Mutating a minibinder against 3-hydroxyacyl-CoA dehydrogenase

The target is 3-hydroxyacyl-CoA dehydrogenase.

Target sequence: MAFATRQFVRKMTSSAARAAAIRHVTVIGGGLMGAGIAQVIKTSQTSQETFDTLVDFSKALGKHPVLCKDTPGFIVNRLLVPYLMEAIRLHERGHGSKEDIDMAMKLGAGYPMGPFELLDYVGLDTSKFIMDGWNEMEPENPLFAPSPLLNKLVAEGKFGKKTGEGFYKHK

Starting binder sequence: MMLLFEYKGKIIIIDKQDGKKLNIAVDGEKVKTKTVRVSDFDDPEELVDFIEEFIGVKFPESMRENLIFFFIFS

Backbone model:
């Protein structure tokens, strides 16, 4: 039996998988009912039937489904990465210190972390890898323009919290 | 916020509760569940490693990166 045939058979049992997933969500917490966002992700290997089942399941939980393609960033990162890059550019232009920009976003916009804190937590190497890939896809898009400061820190091996230093020093 | 997707024949549901806890459900041969605290992991890549081992898959790098951002935000 070919591997692809086994994958197809599993997908054809999506109704049973839906029923099991519903029972599971009920068991782990009745607090999942109610308003909220559910990001339903469709990969190139996800059948339309399975995708539709997951959308219906999220609605049955009272969620508002947001349909996501399996592309870089889904929705959140697609918006967040340009935001983080612009924070770096704002600092590069001398329009604010890292500390002031972080504080302004936390207190002024209610972010749990400021952009430089978040970049250090995620990893500057990870962030640069993502941005370089997006820049390659759209070289003319200023939202994806490389950051000299980010490139410098990565070249110096300062990847953030995991290396003890990124934009900030960490213990 | 909740993520729902199929990967390598498994239905995967990850629900972030109160910004602190992840409720993870996977439906393959059997339905398995796990709850973890985000704060139990100093490095978000370690959290993804844990989830991969629990589910029994390895995610592509792009999906790992998207999961890290989901764990930190929402």
């Amino acid at each position: 039996m070919a591997f692809a045939t086994r994958q197809f058979v599993r997908k054809m049992t999506s109704s049973a998988a839906r029923a099991a997933a519903i029972r599971h969500v009920t068991v782990i917490g009745g607090g999942l009912m109610g308003a909220g966002i559910a990001q339903v992700i469709k990969t190139s290997q996800t059948s339309q039937e399975t995708f539709d089942t997951l959308v219906d399941f999220s609605k049955a939980l009272g969620k508002h489904p947001v349909l996501c393609k399996d592309t870089p960033g889904f929705i959140v990162n697609r918006l967040l990465v340009p935001y983080l890059m612009e924070a770096i550019r704002l600092h590069e232009r001398g329009h604010g210190s890292k500390e002031d920009i972080d504080m302004a976003m936390k207190l002024g916009a209610g972010y749990p972390m400021g952009p430089f804190e978040l970049l250090d937590y995620v990893g500057l190497d990870t962030s640069k890898f993502i941005m370089d890939g997006w820049n390659e896809m759209e070289p003319e898009n200023p939202l994806f323009a490389p950051s000299p400061l980010l490139n410098k820190l990565v070249a110096e091996g300062k990847f953030g919290k995991k290396t003890g230093e990124g934009f900030y020093k960490h213990k | 916020m909740m993520l729902l997707f199929e990967y390598k024949g498994k239905i995967i549901i990850i629900d972030k509760q109160d910004g602190k806890k992840l409720n993870i459900a996977v439906d393959g041969e059997k339905v398995k569940t796990k709850t973890v605290r985000v704060s139990d992991f100093d490095d978000p890549e370690e959290l993804v490693d844990f989830i991969e081992e629990f589910i029994g898959v390895k995610f592509p790098e792009s999906m790992r990166e998207n999961l890290i951002f989901f764990f930190i935000f929402s």

All structures and effects on binding described here come from computation, not from measurement.

The first variant adds the mutations D27L and E65I to the starting binder, and the predicted effect is positive. On the binder's third strand, D27 only grazes target A16 and A20, whereas leucine packs against target F8 and V25. In the second helix, I65 keeps the contact with target I130 but leaves F129. The pose also shifts. Both mutations replace a charge beside nonpolar surface, so either may help. This variant becomes the reference, the design on which new variants are built and judged.

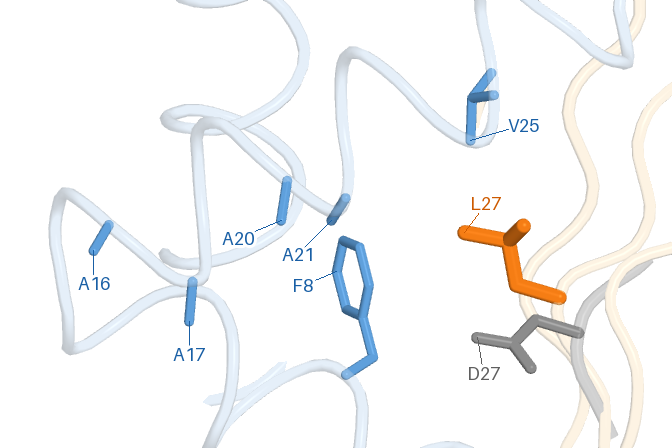
D27L near target F8, A16, A20 and V25, with the old side chain gray, the new one orange and target residues blue. Here and below, any dashes link polar atoms that lie close in one sampled model; the text follows the consensus of the predictions, so the two can differ.

Next come I11M and I13W, with a strongly negative predicted effect. Both lie on the second strand. Methionine keeps the contacts of binder I11 with target F8 and L54, while tryptophan trades target L32 and F57 for V25 and I28. The large ring may fit poorly, though the methionine could share the blame.

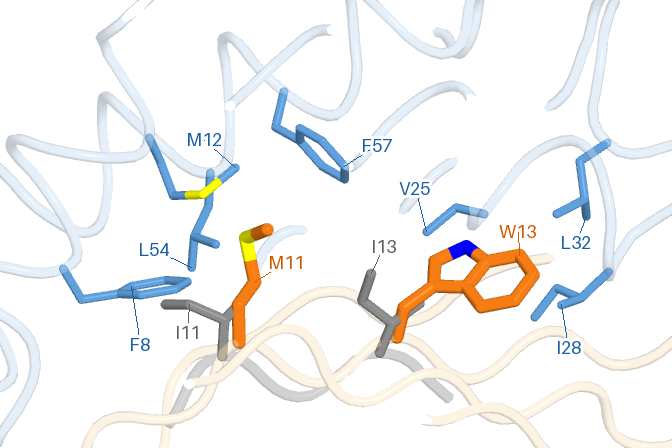
I11M and I13W among target F8, V25, I28, L32, L54 and F57.

For M1S with D43L, the predicted effect is neutral. Serine gives up most of the first residue's packing against target I37 and Q39. Loop position 43, previously without a steady partner, now rests against target K161 and K162. The loss and gain may cancel, and neither mutation is kept here.

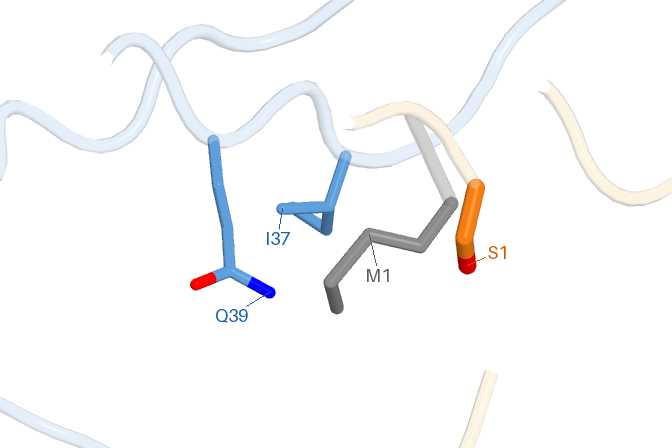
M1S beside target I37 and Q39.

The pair L4K and E6I has a strongly negative predicted effect. In the reference, L4 on the binder's first strand makes backbone hydrogen bonds with target Q39 and I41 and nestles among V40, L54, F57 and S58. Binder E6 hydrogen-bonds to target T5. The variant cannot be placed reliably, so its contacts are unknown, but burying a lysine and removing a polar partner are both plausible costs.

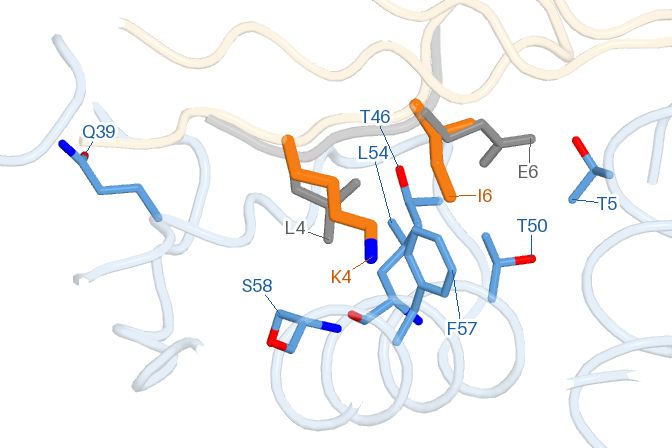
L4K and E6I laid onto the reference pose, near target T5, T50, L54 and F57.

Combining F5Y, P44L, E45W and F73L gives a negative predicted effect. Binder Y5 adds target T43 to its contact with I41, and binder L44 engages target Y121 more closely. Tryptophan at 45 reaches target Y121 and V122 but gives up a salt bridge to K162 and a hydrogen bond to T126. Leucine at 73 keeps target L80 while exchanging Y111 and L118 for P112. The pose shifts too, and no single cause can be separated.

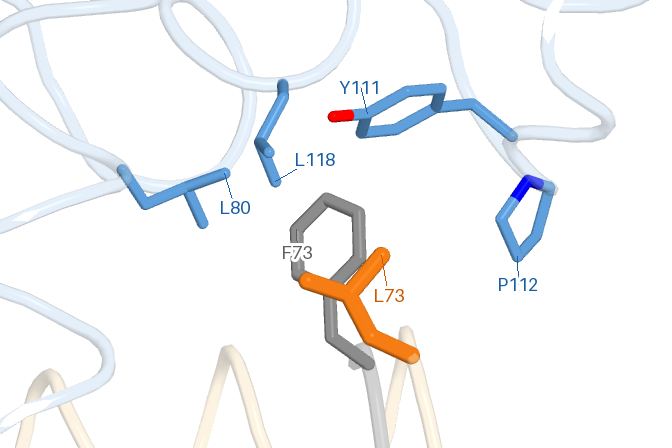
F73L with target L80, Y111, P112 and L118.

With E6Y and E29D, the predicted effect is negative. Tyrosine still lies against target T5 and T50 and adds Q45, but the glutamate's hydrogen bond to T5 disappears. Binder loop position 29 hardly meets the target in either form. The lost bond may matter more than the added packing.

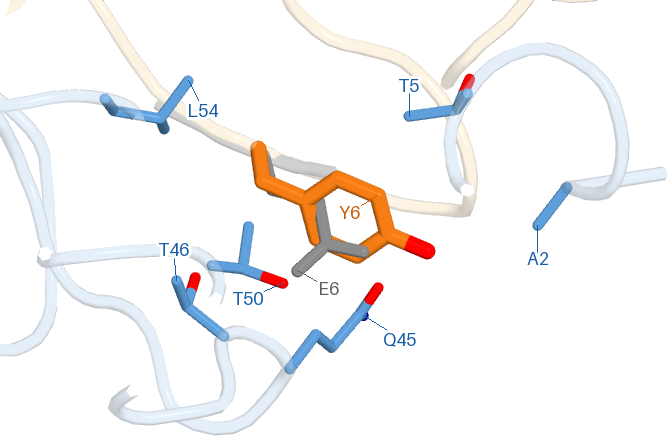
E6Y near target T5, Q45 and T50.

The predicted effect of E29R plus F70L is strongly negative. Position 29 stays at the fringe near target A4, and position 70, in the second helix, has no lasting target contact before or after. The contacts do not explain this result.

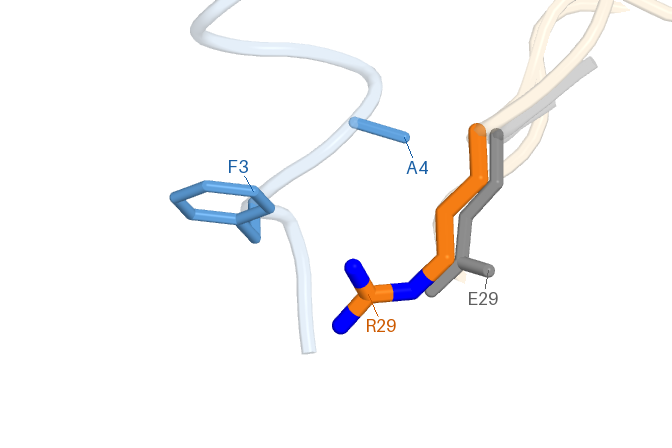
E29R beside target F3 and A4.

A variant carrying L4F, G9F, V31Q and I65S has a strongly negative predicted effect. Binder positions 4, 31 and 65 keep their partners, and F9 gains contacts with target M1, A2 and T5, while binder E6 loses target T50. Contacts alone say little here. Possible costs include replacing a flexible loop glycine and putting a small polar serine against target I130.

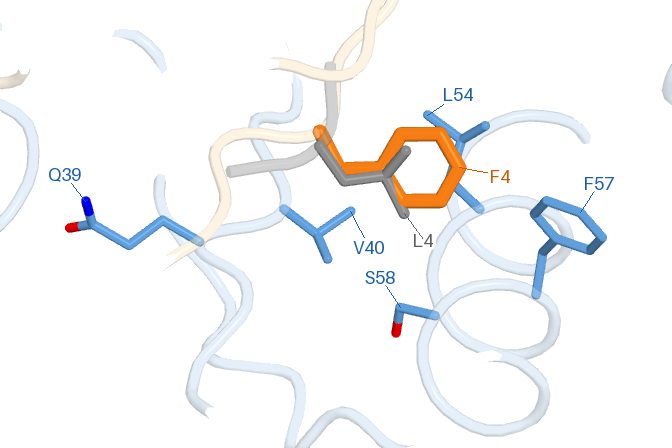
L4F among target Q39, V40, L54, F57 and S58.

M1S and D43L return alongside I13M and S62L, and the predicted effect is positive. In the second helix, S62 only brushes target N77, whereas leucine packs against target I130 and W134 and bonds to N77 through its backbone. Binder M13 makes less contact than isoleucine did with target L32 and F57. Positions 1 and 43 behave as in their earlier, neutral pairing, so the hydrophobic contact at 62 is a likely contributor, although it is not isolated. All four mutations enter the reference.

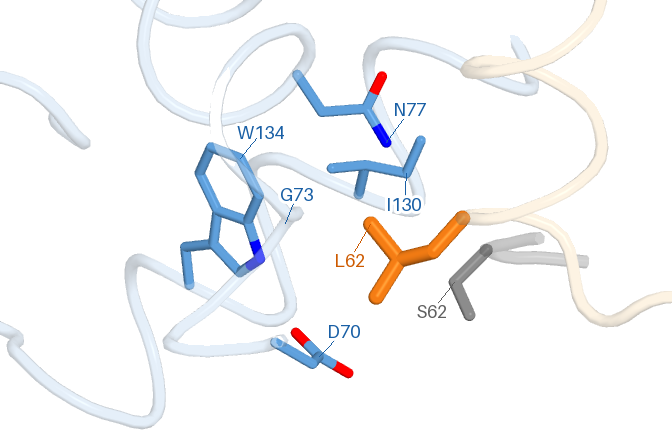
S62L with target G73, N77, I130 and W134.

E45D together with I72V also yields a positive predicted effect. In the first helix, the shorter aspartate loses the salt bridge to target K162 in this model. In the second, valine retains target P112, M113 and Y121 and adds L118. A smaller branched side chain may settle better into this nonpolar patch, though the aspartate could contribute too. Both are carried forward.

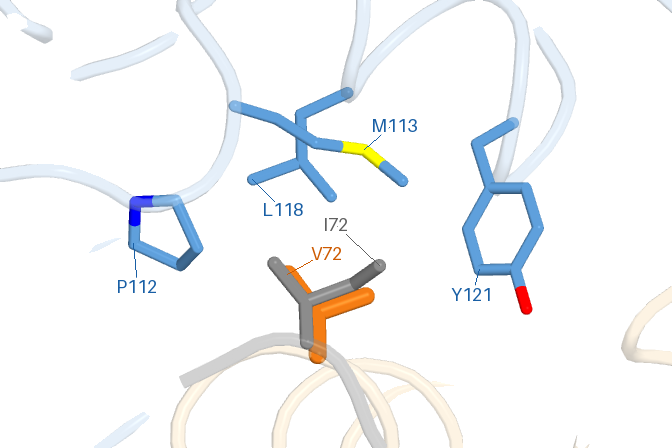
I72V against target P112, M113, L118 and Y121.

For F5Y with F73H, the predicted effect is negative. Tyrosine preserves the contact with target I41. Binder F73 sits among target L80, Y111, P112 and L118, but histidine keeps only a faint touch on P112. The smaller, more polar ring seems a poor match for this hydrophobic surface.

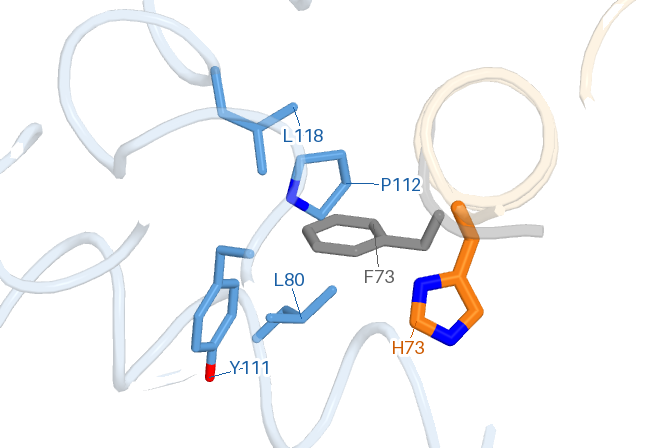
F73H near target L80, Y111, P112 and L118.

Introducing M2F and L62I produces a negative predicted effect. Phenylalanine packs against target A38, L61 and K63 as methionine does, but the backbone bond to target I37 is lost. Isoleucine at 62 keeps the leucine's partners. Weaker strand pairing is one possible cause, and the lower helix propensity of isoleucine is another.

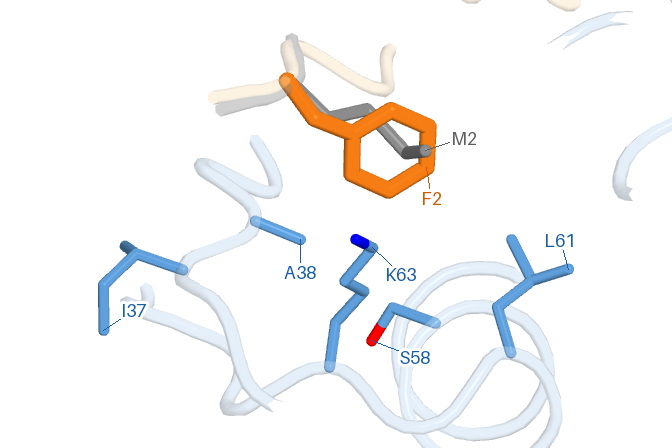
M2F with target I37, A38, L61 and K63.

The next variant pairs F5H with T33P, and its predicted effect is negative. Position 5 still touches target I41 and position 33 still touches target I28, but binder E6 loses its hold on target T5. Histidine is less hydrophobic than phenylalanine, and proline may disturb the binder's fourth strand because it has no backbone amide hydrogen to donate.

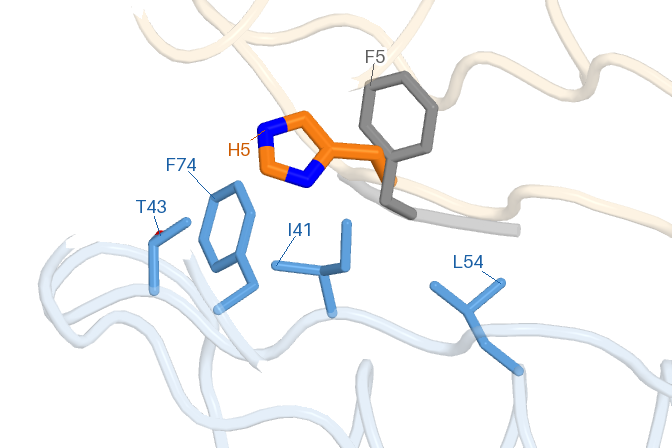
F5H near target I41, T43, L54 and F74.

F69H and F73L together have a negative predicted effect. From the second helix, F69 spans target V76, N77, L80, V81, L84, L118 and V122. Histidine gains a hydrogen bond to N77 but packs only against L80 and L118. Leucine at 73 again loses target Y111 and L118. A new polar bond apparently cannot repay so much lost nonpolar contact.

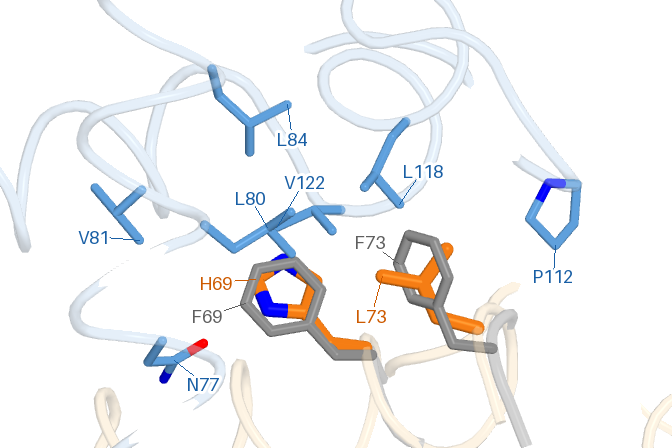
F69H and F73L among target N77, L80, V81, L84, P112, L118 and V122.

When L4S, F5Y, I11M and F73Q are combined, the predicted effect is strongly negative. Serine keeps the backbone pairing at position 4 but no longer reaches target L54, and glutamine abandons the hydrophobic patch that binder F73 covers. Binder Y5 stays on target I41, while M11 moves from target T5 and F8 toward M12, T53 and F57, keeping L54. Making two nonpolar anchors polar probably accounts for much of the drop.

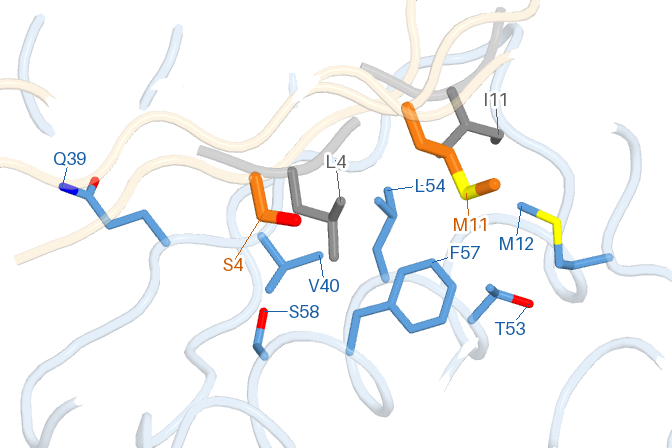
L4S and I11M with target M12, V40, T53, L54 and F57.

The predicted effect of E61P with M63I is positive. Both sit early in the second helix. Proline keeps the glutamate's contact with target F129. Position 63 lets go of target F74, which binder L62 now touches, and binder E6 gains a hydrogen bond to target T46. Proline often suits the first turn of a helix and may steady this one, though the contacts give no clear answer. The reference takes both mutations.

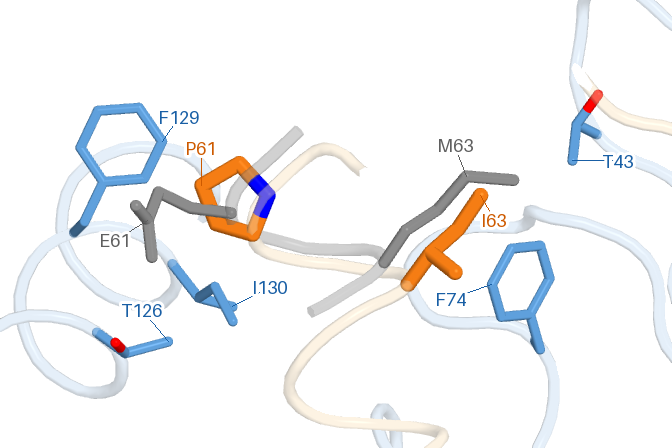
E61P and M63I near target T43, F74, F129 and I130.

With M2Y and P44F, the predicted effect is strongly negative. Tyrosine keeps the methionine's partners, and position 44 remains on target Y121. The losses appear elsewhere: binder F5, D42 and I68 part from target I41, K161 and Y121, respectively. The bulkier rings, or the removal of a proline early in the first helix, may unsettle their neighbours.

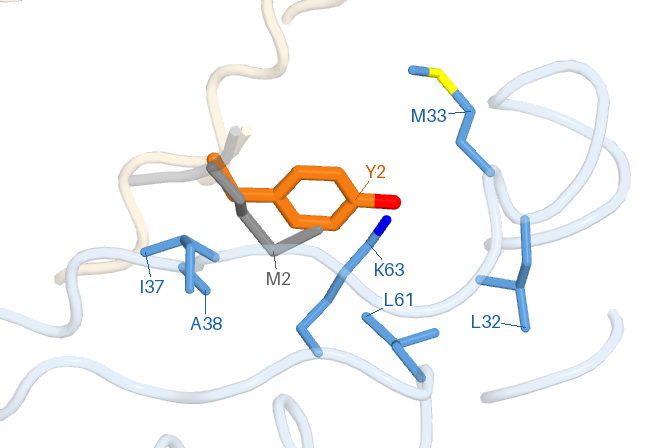
M2Y beside target I37, A38, L61 and K63.

Mutations L27P and K30G bring a strongly negative predicted effect. In the reference, binder L27 lies against target F8 and F57, while loop residue K30 has no stable target contact. No dependable pose emerges for the variant. Proline may break the third strand, and glycine may loosen the adjoining loop.

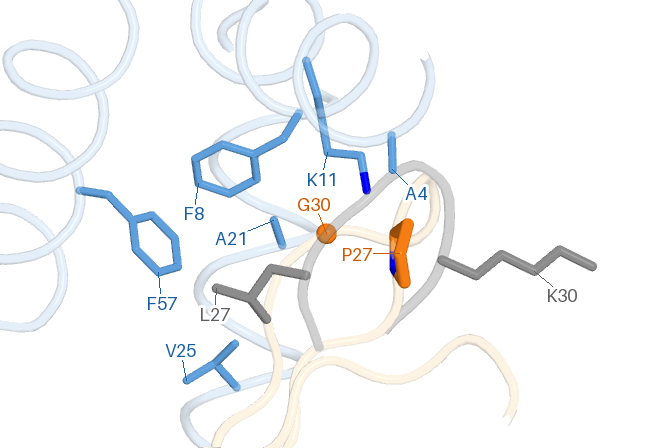
L27P and K30G laid onto the reference pose, near target F8, K11, V25 and F57.

The best design is therefore the reference carrying M1S, I13M, D27L, D43L, E45D, E61P, S62L, M63I, E65I and I72V. Its predicted binding is far better than that of the starting binder, and its interface is modelled with confidence.

Final binder sequence: SMLLFEYKGKIIMIDKQDGKKLNIAVLGEKVKTKTVRVSDFDLPDELVDFIEEFIGVKFPPLIRINLIFFFVFS

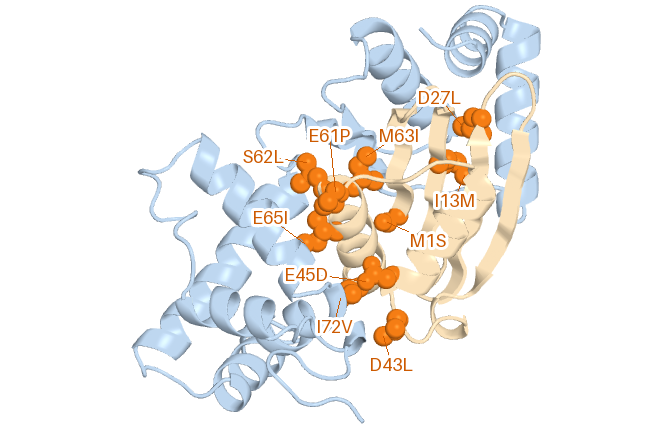
The final complex, with the target pale blue, the binder pale orange and side chains that differ from the start as orange spheres.

Because every variant combines mutations, the preferences of single positions are inferences. On the binder's sheet, the predictions favor a first strand paired with target I37, Q39 and I41, with methionine at 2, leucine at 4 and a hydrogen-bonding glutamate at 6. Aliphatic side chains at 11 and 27 cover target F8, L54 and F57. On the second helix, they favor proline at 61, leucine at 62 and isoleucine at 65 near target F129 and I130. Phenylalanines at 69 and 73 and a compact valine at 72 fill the patch around target L80 and L118. At the edge, binder D42 and D45 form salt bridges with target K161 and K162 in the final model.

The predictions disfavor polar or charged replacements at binder positions 4, 69 and 73, leucine in place of the ring at 73, bulky aromatics at 2, 6 and 13, and proline within the strands.